Engineer: Which surface does this nanobody cover on its target, a GNAT family N-acetyltransferase from Actinomycetes?

The target is: MEITRIRKGSTEDIPVILGLLDGAVDWLVSQGRTRQWGTQHWSQRPRAAEVVHRLVKAGDPWIAEIDGFPAGTLTLSEGPGDYIAPLDEPERYIHLLAADHRFTGRGVGSALLAHAAEETRRAGFSLLRVDCYAGDDGKLVAYYERSGFTRTEAFTYGEDRWPGQVLARRV

The starting binder is: EVQLVESGGGLVQTGDSLRLSCAASGSDISTYAVAWFRQAPGKQRELVARVYRNGKIKYADFAKVRFTISRDTAKQTVYLQMSSLRPEDTAVYYCAVYIWYLDYWGQGTQVTVSS

Modelled complex:
């Protein structure tokens, strides 16, 4: 019922992480939500798989498990992707947050976000940030706000004007 | 699909000014971060300047005083204005655009500064 543990991952977990990302795409598509992450699996897109490798290798991946099954992931790093201006303040930044929707209602995402906040504080940082898709009536933005994040910079991205939102949490 | 073409390089003397241009096609670069990098022979490629979508600019320490990055969205062009050039500025200068976590690069333009 509850998360049995959240463990530090490594590059050996990239197949698990890609599986969770692929599953998130399938779930979004099943809900008619195709603008956030498109319709193609991350594992079938060499450039997307390369991005996962870069982020996991350079950062701190974390895996949430329920009864030994991978149920969700995120990766912490020292800043945003290059599409977001960095701050002068030292920070931690969330990438690749995904939860297996077969465990809906178990609080996997909330547990991962609470863990990220604790790891940020433990590492001596006071700022934790993330950016996310702001479409679909702001559902994902509201999700982060319920986890203690506050909106900062809104942005639009690319010619299709992908709506994005940066959020911050003091820890 | 985005393509970047640098121009404006050449052979100049110490103390000269030079303006590099990066013309983009295939995408609207006003919505992305764009940067100039340089690579001298035998050295690693290094950041010169970056302009973000929100207008924030970051310069390498060596560039802060002498170089200016700017963007002309109507022309889909990013510029690097270089002044007070020194022989140490001799390098191939590259334009890069960042679309999410993916980077796209031009072919580069050579700048050679003689004494």
């Amino acid at each position: 019922m509850e998360i049995t543990r959240i463990r530090k991952g490594s590059t050996e977990d990239i197949p698990v992480i890609l599986g969770l990302l692929d599953g998130a795409v399938d779930w979004l598509v099943s809900q008619g939500r195709t603008r956030q992450w498109g319709t193609q699996h991350w594992s079938q897109r060499p450039r997307a798989a390369e991005v996962v490798h870069r982020l996991v290798k350079a950062g701190d991946p974390w895996i949430a498990e329920i009864d030994g099954f991978p149920a969700g992931t995120l990766t912490l790093s020292e800043g945003p992707g290059d599409y977001i201006a960095p701050l002068d303040e030292p920070e931690r930044y969330i990438h690749l947050l995904a939860a297996d929707h077969r465990f809906t209602g178990r609080g996997v995402g909330s547990a991962l976000l609470a863990h990220a906040a604790e790891e940020t504080r433990r590492a001596g940082f006071s700022l934790l940030r993330v950016d996310c898709y702001a479409g679909d009536d702001g559902k994902l933005v509201a999700y982060y706000e319920r986890s203690g994040f506050t909106r900062t910079e809104a942005f639009t991205y690319g010619e299709d004007r992908w709506p994005g939102q940066v959020l911050a949490r003091r820890v | 699909e985005v393509q970047l073409v640098e121009s404006g390089g050449g052979l100049v003397q110490t103390g000269d000014s030079l303006r590099l241009s990066c013309a983009a096609s295939g995408s609207d670069i006003s919505t992305y971060a764009v940067a100039w990098f340089r690579q001298a022979p035998g050295k690693q490629r290094e950041l010169v300047a970056r302009v973000y979508r929100n207008g924030k600019i970051k310069y390498a320490d060596f560039a802060k005083v002498r170089f200016t990055i700017s963007r002309d969205t109507a022309k889909q062009t990013v510029y690097l204005q270089m002044s007070s050039l020194r022989p140490e500025d001799t390098a191939v200068y590259y334009c890069a655009v960042y679309i999410w976590y993916l980077d796209y690069w031009g072919q580069g333009t050579q700048v050679t500064v003689s004494s």

Analyst: It covers the target's G81 to P86 loop, a helical face bearing R47, V51, R54 and L55, nearby H95, and the strand and loop region from E153 to W162. All structures and outcomes here are computed rather than measured, with binding judged from the modelled interfaces. Numbering is sequential along each chain, with no antibody scheme.

Engineer: Would Y101R in CDR3 make the binder better?

Analyst: Probably not; it looks worse. Y101 rests against target V51, L55, G81, Y83 and H95, hydrogen bonding to the last two. Arginine yields no reliable pose, perhaps because a flexible, charged chain suits this partly hydrophobic pocket poorly.

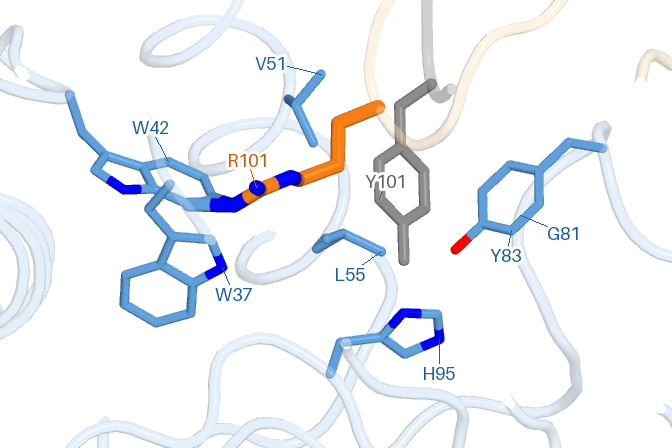
Y101R, with the old side chain gray, the new one orange, and target residues including V51, Y83 and H95 blue. The close-ups each come from a single predicted structure, whose polar contacts are dashed; the text follows the consensus of the predictions, so the two can differ.

Engineer: Should I worry about Y98H in CDR3?

Analyst: No, predicted binding improves greatly, making this variant the incumbent, our running best. Y98 touches target D82 and bonds through its backbone to Y157; H98 lies against both D82 and Y83. The smaller ring may fit this loop better, though contacts elsewhere also change.

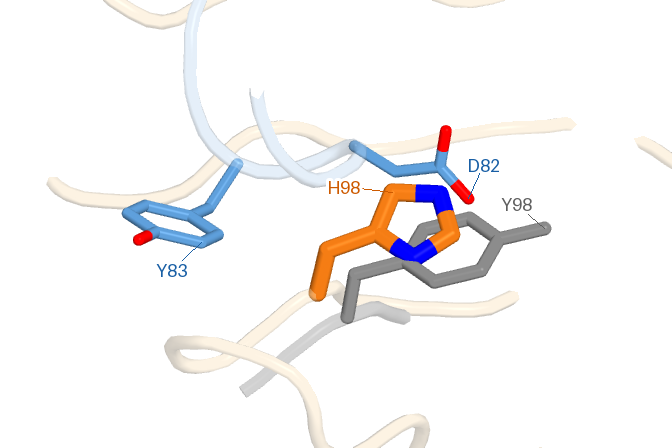
Y98H with target D82 and Y83.

Engineer: How does Y52A in CDR2 affect the favourability of binding?

Analyst: It is predicted to fall sharply. Y52 lies along target I84, A85 and P86, and with alanine the binder cannot be placed reliably. A methyl group probably cannot cover that nonpolar stretch.

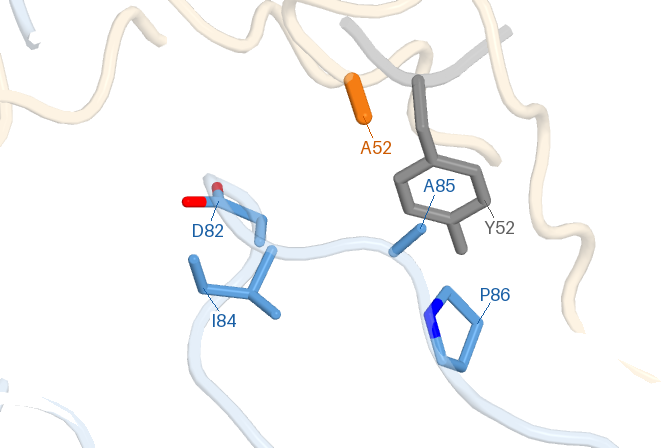
Y52A with target I84, A85 and P86.

Engineer: How does R53H in CDR2 alter recognition?

Analyst: Predicted recognition improves, so R53H joins the incumbent. Histidine keeps arginine's hydrogen bond to the target's Y83 backbone and its contact with F155, adding contact with I84 and a hydrogen bond to E153. Binder N54 also bonds to E153. A compact polar ring may suit this mixed surface.

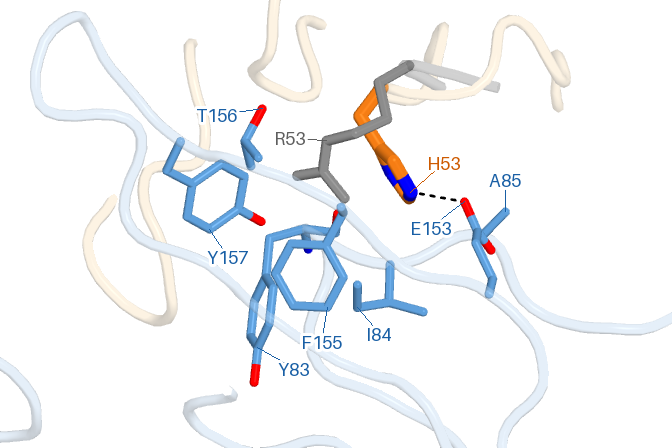
R53H with target Y83, I84, E153 and F155.

Engineer: Is the H98Q variant a stronger binder?

Analyst: No, it is predicted to be much weaker. Glutamine hydrogen bonds to the side chain and backbone of target D82 but loses histidine's contact with Y83. Ring packing seems to matter more here than extra hydrogen bonds.

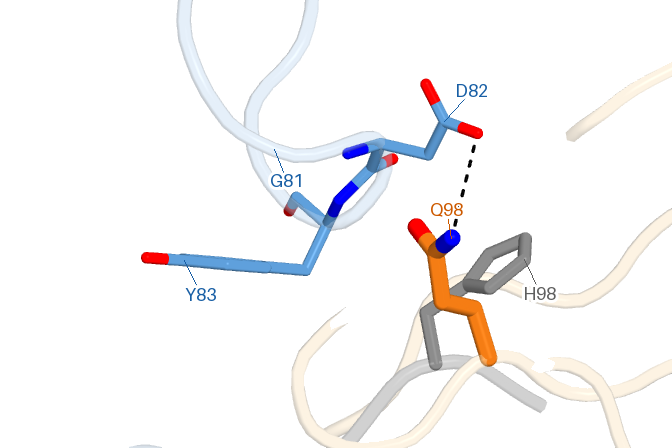
H98Q with target G81, D82 and Y83.

Engineer: Would L102S in CDR3 improve the binder?

Analyst: Probably not; it looks far worse. Leucine leans on target R47, which serine only grazes. Arginine's long aliphatic stem offers a packing surface that a short polar side chain probably cannot use.

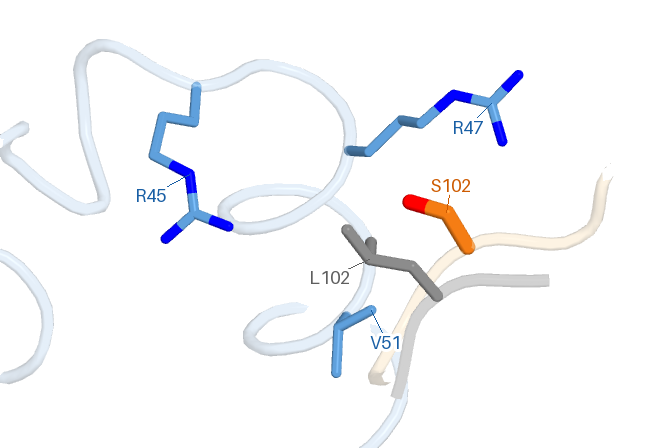
L102S with target R45, R47 and V51.

Engineer: Is Y52K any cause for concern?

Analyst: Yes, binding is predicted to worsen greatly, and no dependable pose emerges. Lysine is long, but presumably lacks the flat face that tyrosine presents to target I84, A85 and P86.

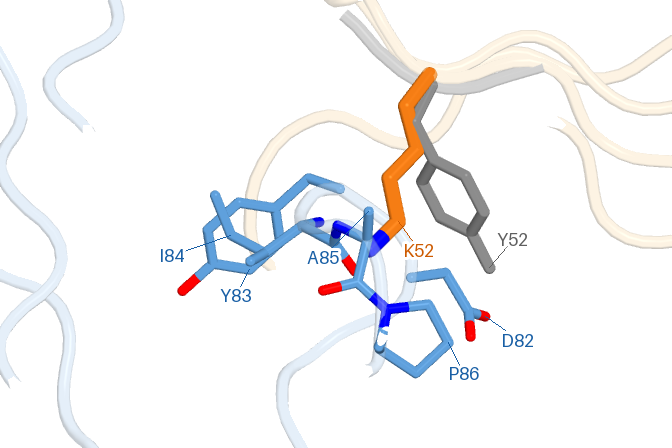
Y52K laid onto the incumbent's pose, with target D82 through P86.

Engineer: What does Y32A in CDR1 do to the thermodynamics of binding?

Analyst: They look about the same in the prediction, so Y32 stays. Alanine gives up packing on target Y157 and G158 and a hydrogen bond to the G158 backbone. New contacts may compensate: binder D28 forms a salt bridge with target R161, and binder I99 meets target Y157.

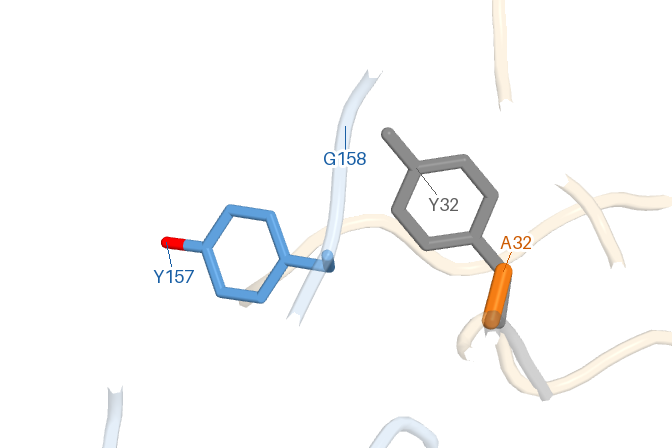
Y32A with target Y157 and G158.

Engineer: How does H98L change recognition?

Analyst: Predicted recognition worsens sharply. Histidine sits against target D82 and Y83, whereas leucine leaves the binder without a convincing placement. Taken with tyrosine and glutamine, this suggests a preference for a small polar ring.

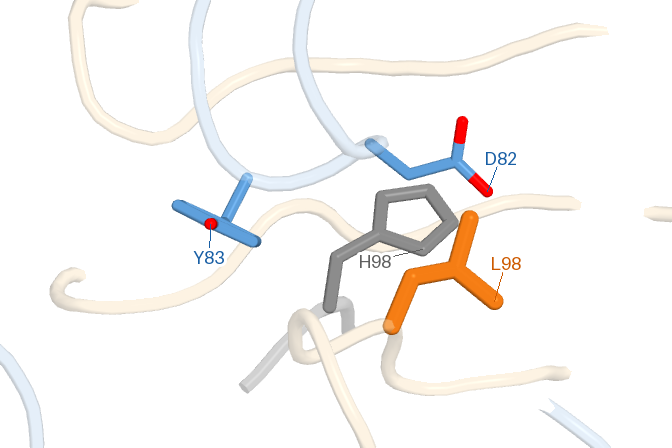
H98L with target D82 and Y83.

Engineer: Does the Y52I variant bind more strongly?

Analyst: No, it is expected to bind far more weakly. Isoleucine loses tyrosine's contacts with target I84, A85 and P86 and merely brushes D82 and Y83. Hydrophobicity alone appears insufficient without the ring's reach and shape.

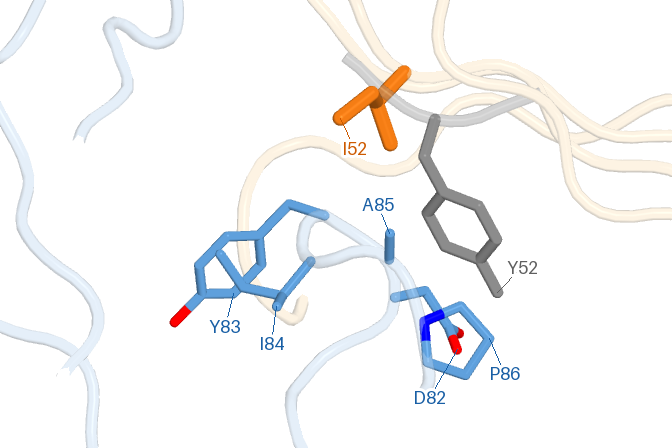
Y52I with target D82 through P86.

Engineer: Would Y52P make a better binder?

Analyst: Probably not; it looks much worse, with no trustworthy pose. Proline removes the aromatic cover over target I84 to P86 and may also distort the CDR2 backbone.

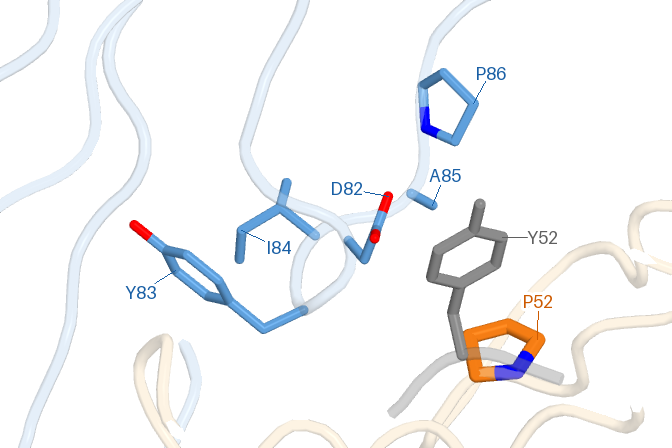
Y52P laid onto the incumbent's pose, with target D82 through P86.

Engineer: Should I worry about Y104M in CDR3?

Analyst: Yes, binding is predicted to worsen. Tyrosine only skims target R47, and methionine makes no lasting target contact. Contacts shift elsewhere too, but they do not clearly explain the decline.

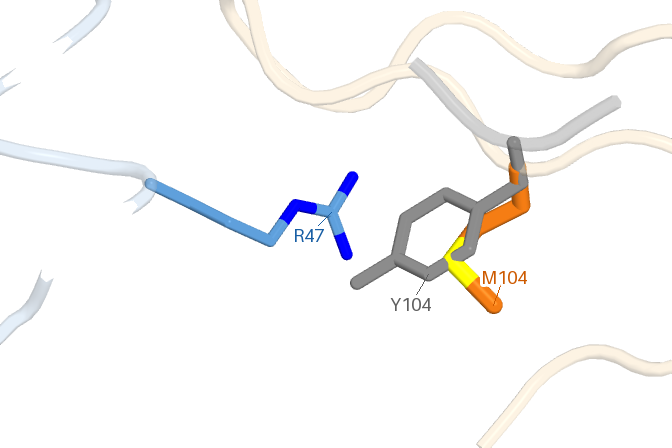
Y104M with target R47.

Engineer: How does A33F in CDR1 affect the favourability of binding?

Analyst: It is essentially unaffected in the model, so A33 stays. Alanine touches target Y83, and phenylalanine also reaches F155 and Y157. However, the pose shifts, and binder Y32 loses its hydrogen bond to target G158 while binder K56 leaves target A85. Gains and losses may cancel.

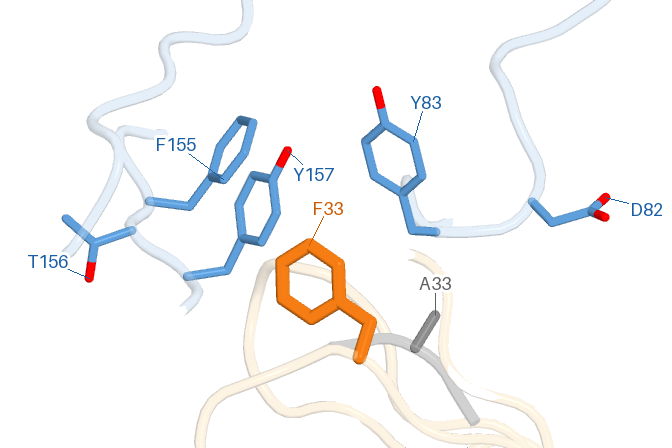
A33F with target Y83, F155 and Y157.

Engineer: How does W100F in CDR3 alter recognition?

Analyst: Predicted recognition improves greatly, and W100F is carried forward. Tryptophan contacts target W42 and Y83 in the outgoing incumbent; phenylalanine nestles among Y83, Y157 and W162. The smaller ring may fit that aromatic cluster better, since tryptophan touches the same residues in the starting design. Binder D28 also gains contact with target E159, although binder H53 loses its bond to target E153.

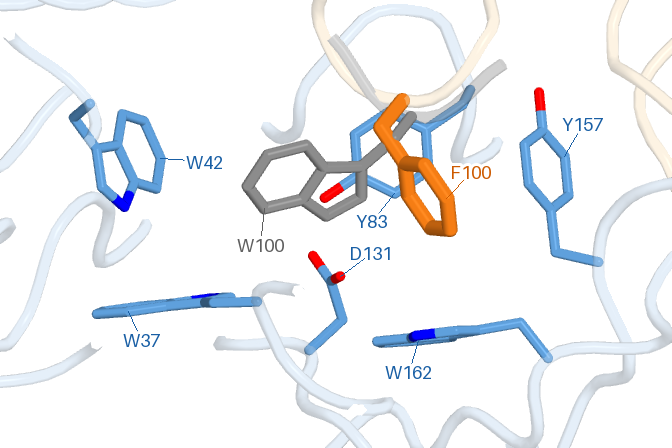
W100F with target W42, Y83, Y157 and W162.

Engineer: Is the variant with T31S in CDR1 a stronger binder?

Analyst: No, it is predicted to bind about as well, so T31 stays. Serine keeps the packing and backbone-to-backbone hydrogen bond with target G158. It loses threonine's bond to the target's E159 backbone, apparently at little cost.

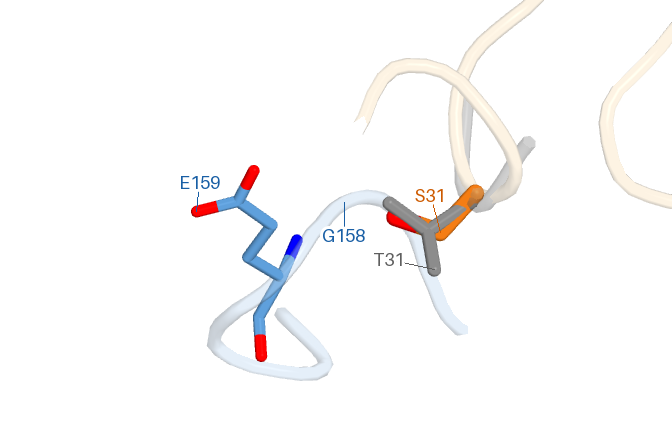
T31S with target G158 and E159.

Engineer: Would Y101M make the binder better?

Analyst: Probably not; it looks far worse. Methionine retains contact with target V51, L55, G81 and Y83 and the backbone hydrogen bond to target R54, but neither touches nor bonds to H95. Together with the arginine variant, this suggests that the pocket favours a ring with a hydrogen-bonding tip.

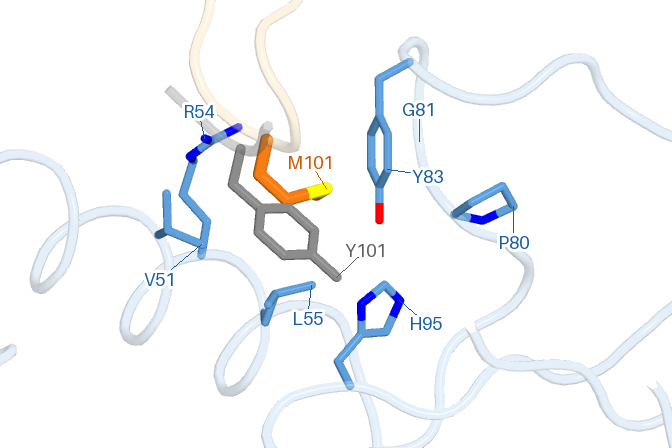
Y101M with target V51, L55, Y83 and H95.

Engineer: Which design is best overall?

Analyst: The one carrying the substitutions Y98H, R53H and W100F. Its predicted binding is far better than the starting design's, and its interface is modelled with confidence.

Its sequence is: EVQLVESGGGLVQTGDSLRLSCAASGSDISTYAVAWFRQAPGKQRELVARVYHNGKIKYADFAKVRFTISRDTAKQTVYLQMSSLRPEDTAVYYCAVHIFYLDYWGQGTQVTVSS

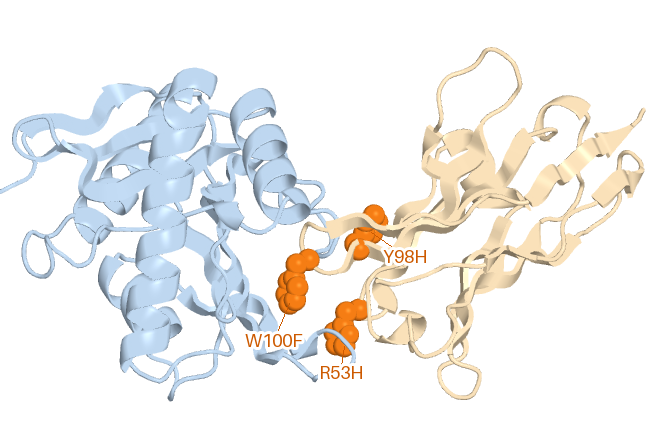
The final complex, with the target pale blue, the binder pale orange, and the side chains changed by R53H, Y98H and W100F as orange spheres.

Engineer: What does this target want from a binder?

Analyst: The predictions favour rings of suitable size around the target's G81 to P86 loop. In CDR3, that means a small polar ring at 98 against target D82 and Y83, phenylalanine at 100 in the aromatic cluster, and tyrosine at 101 reaching target H95, with leucine at 102 against target R47. In CDR2, they favour tyrosine at 52 across target I84 to P86, and histidine at 53, which ends up against target T156 and Y157.

CDR1 appears more forgiving, tolerating the individual substitutions at 31, 32 and 33 without clear gain. The predictions argue against nonaromatic replacements at binder positions 52, 98 and 101, serine at 102, and methionine at 104. Added contacts alone are a poor guide, especially when they come at the expense of existing ring packing.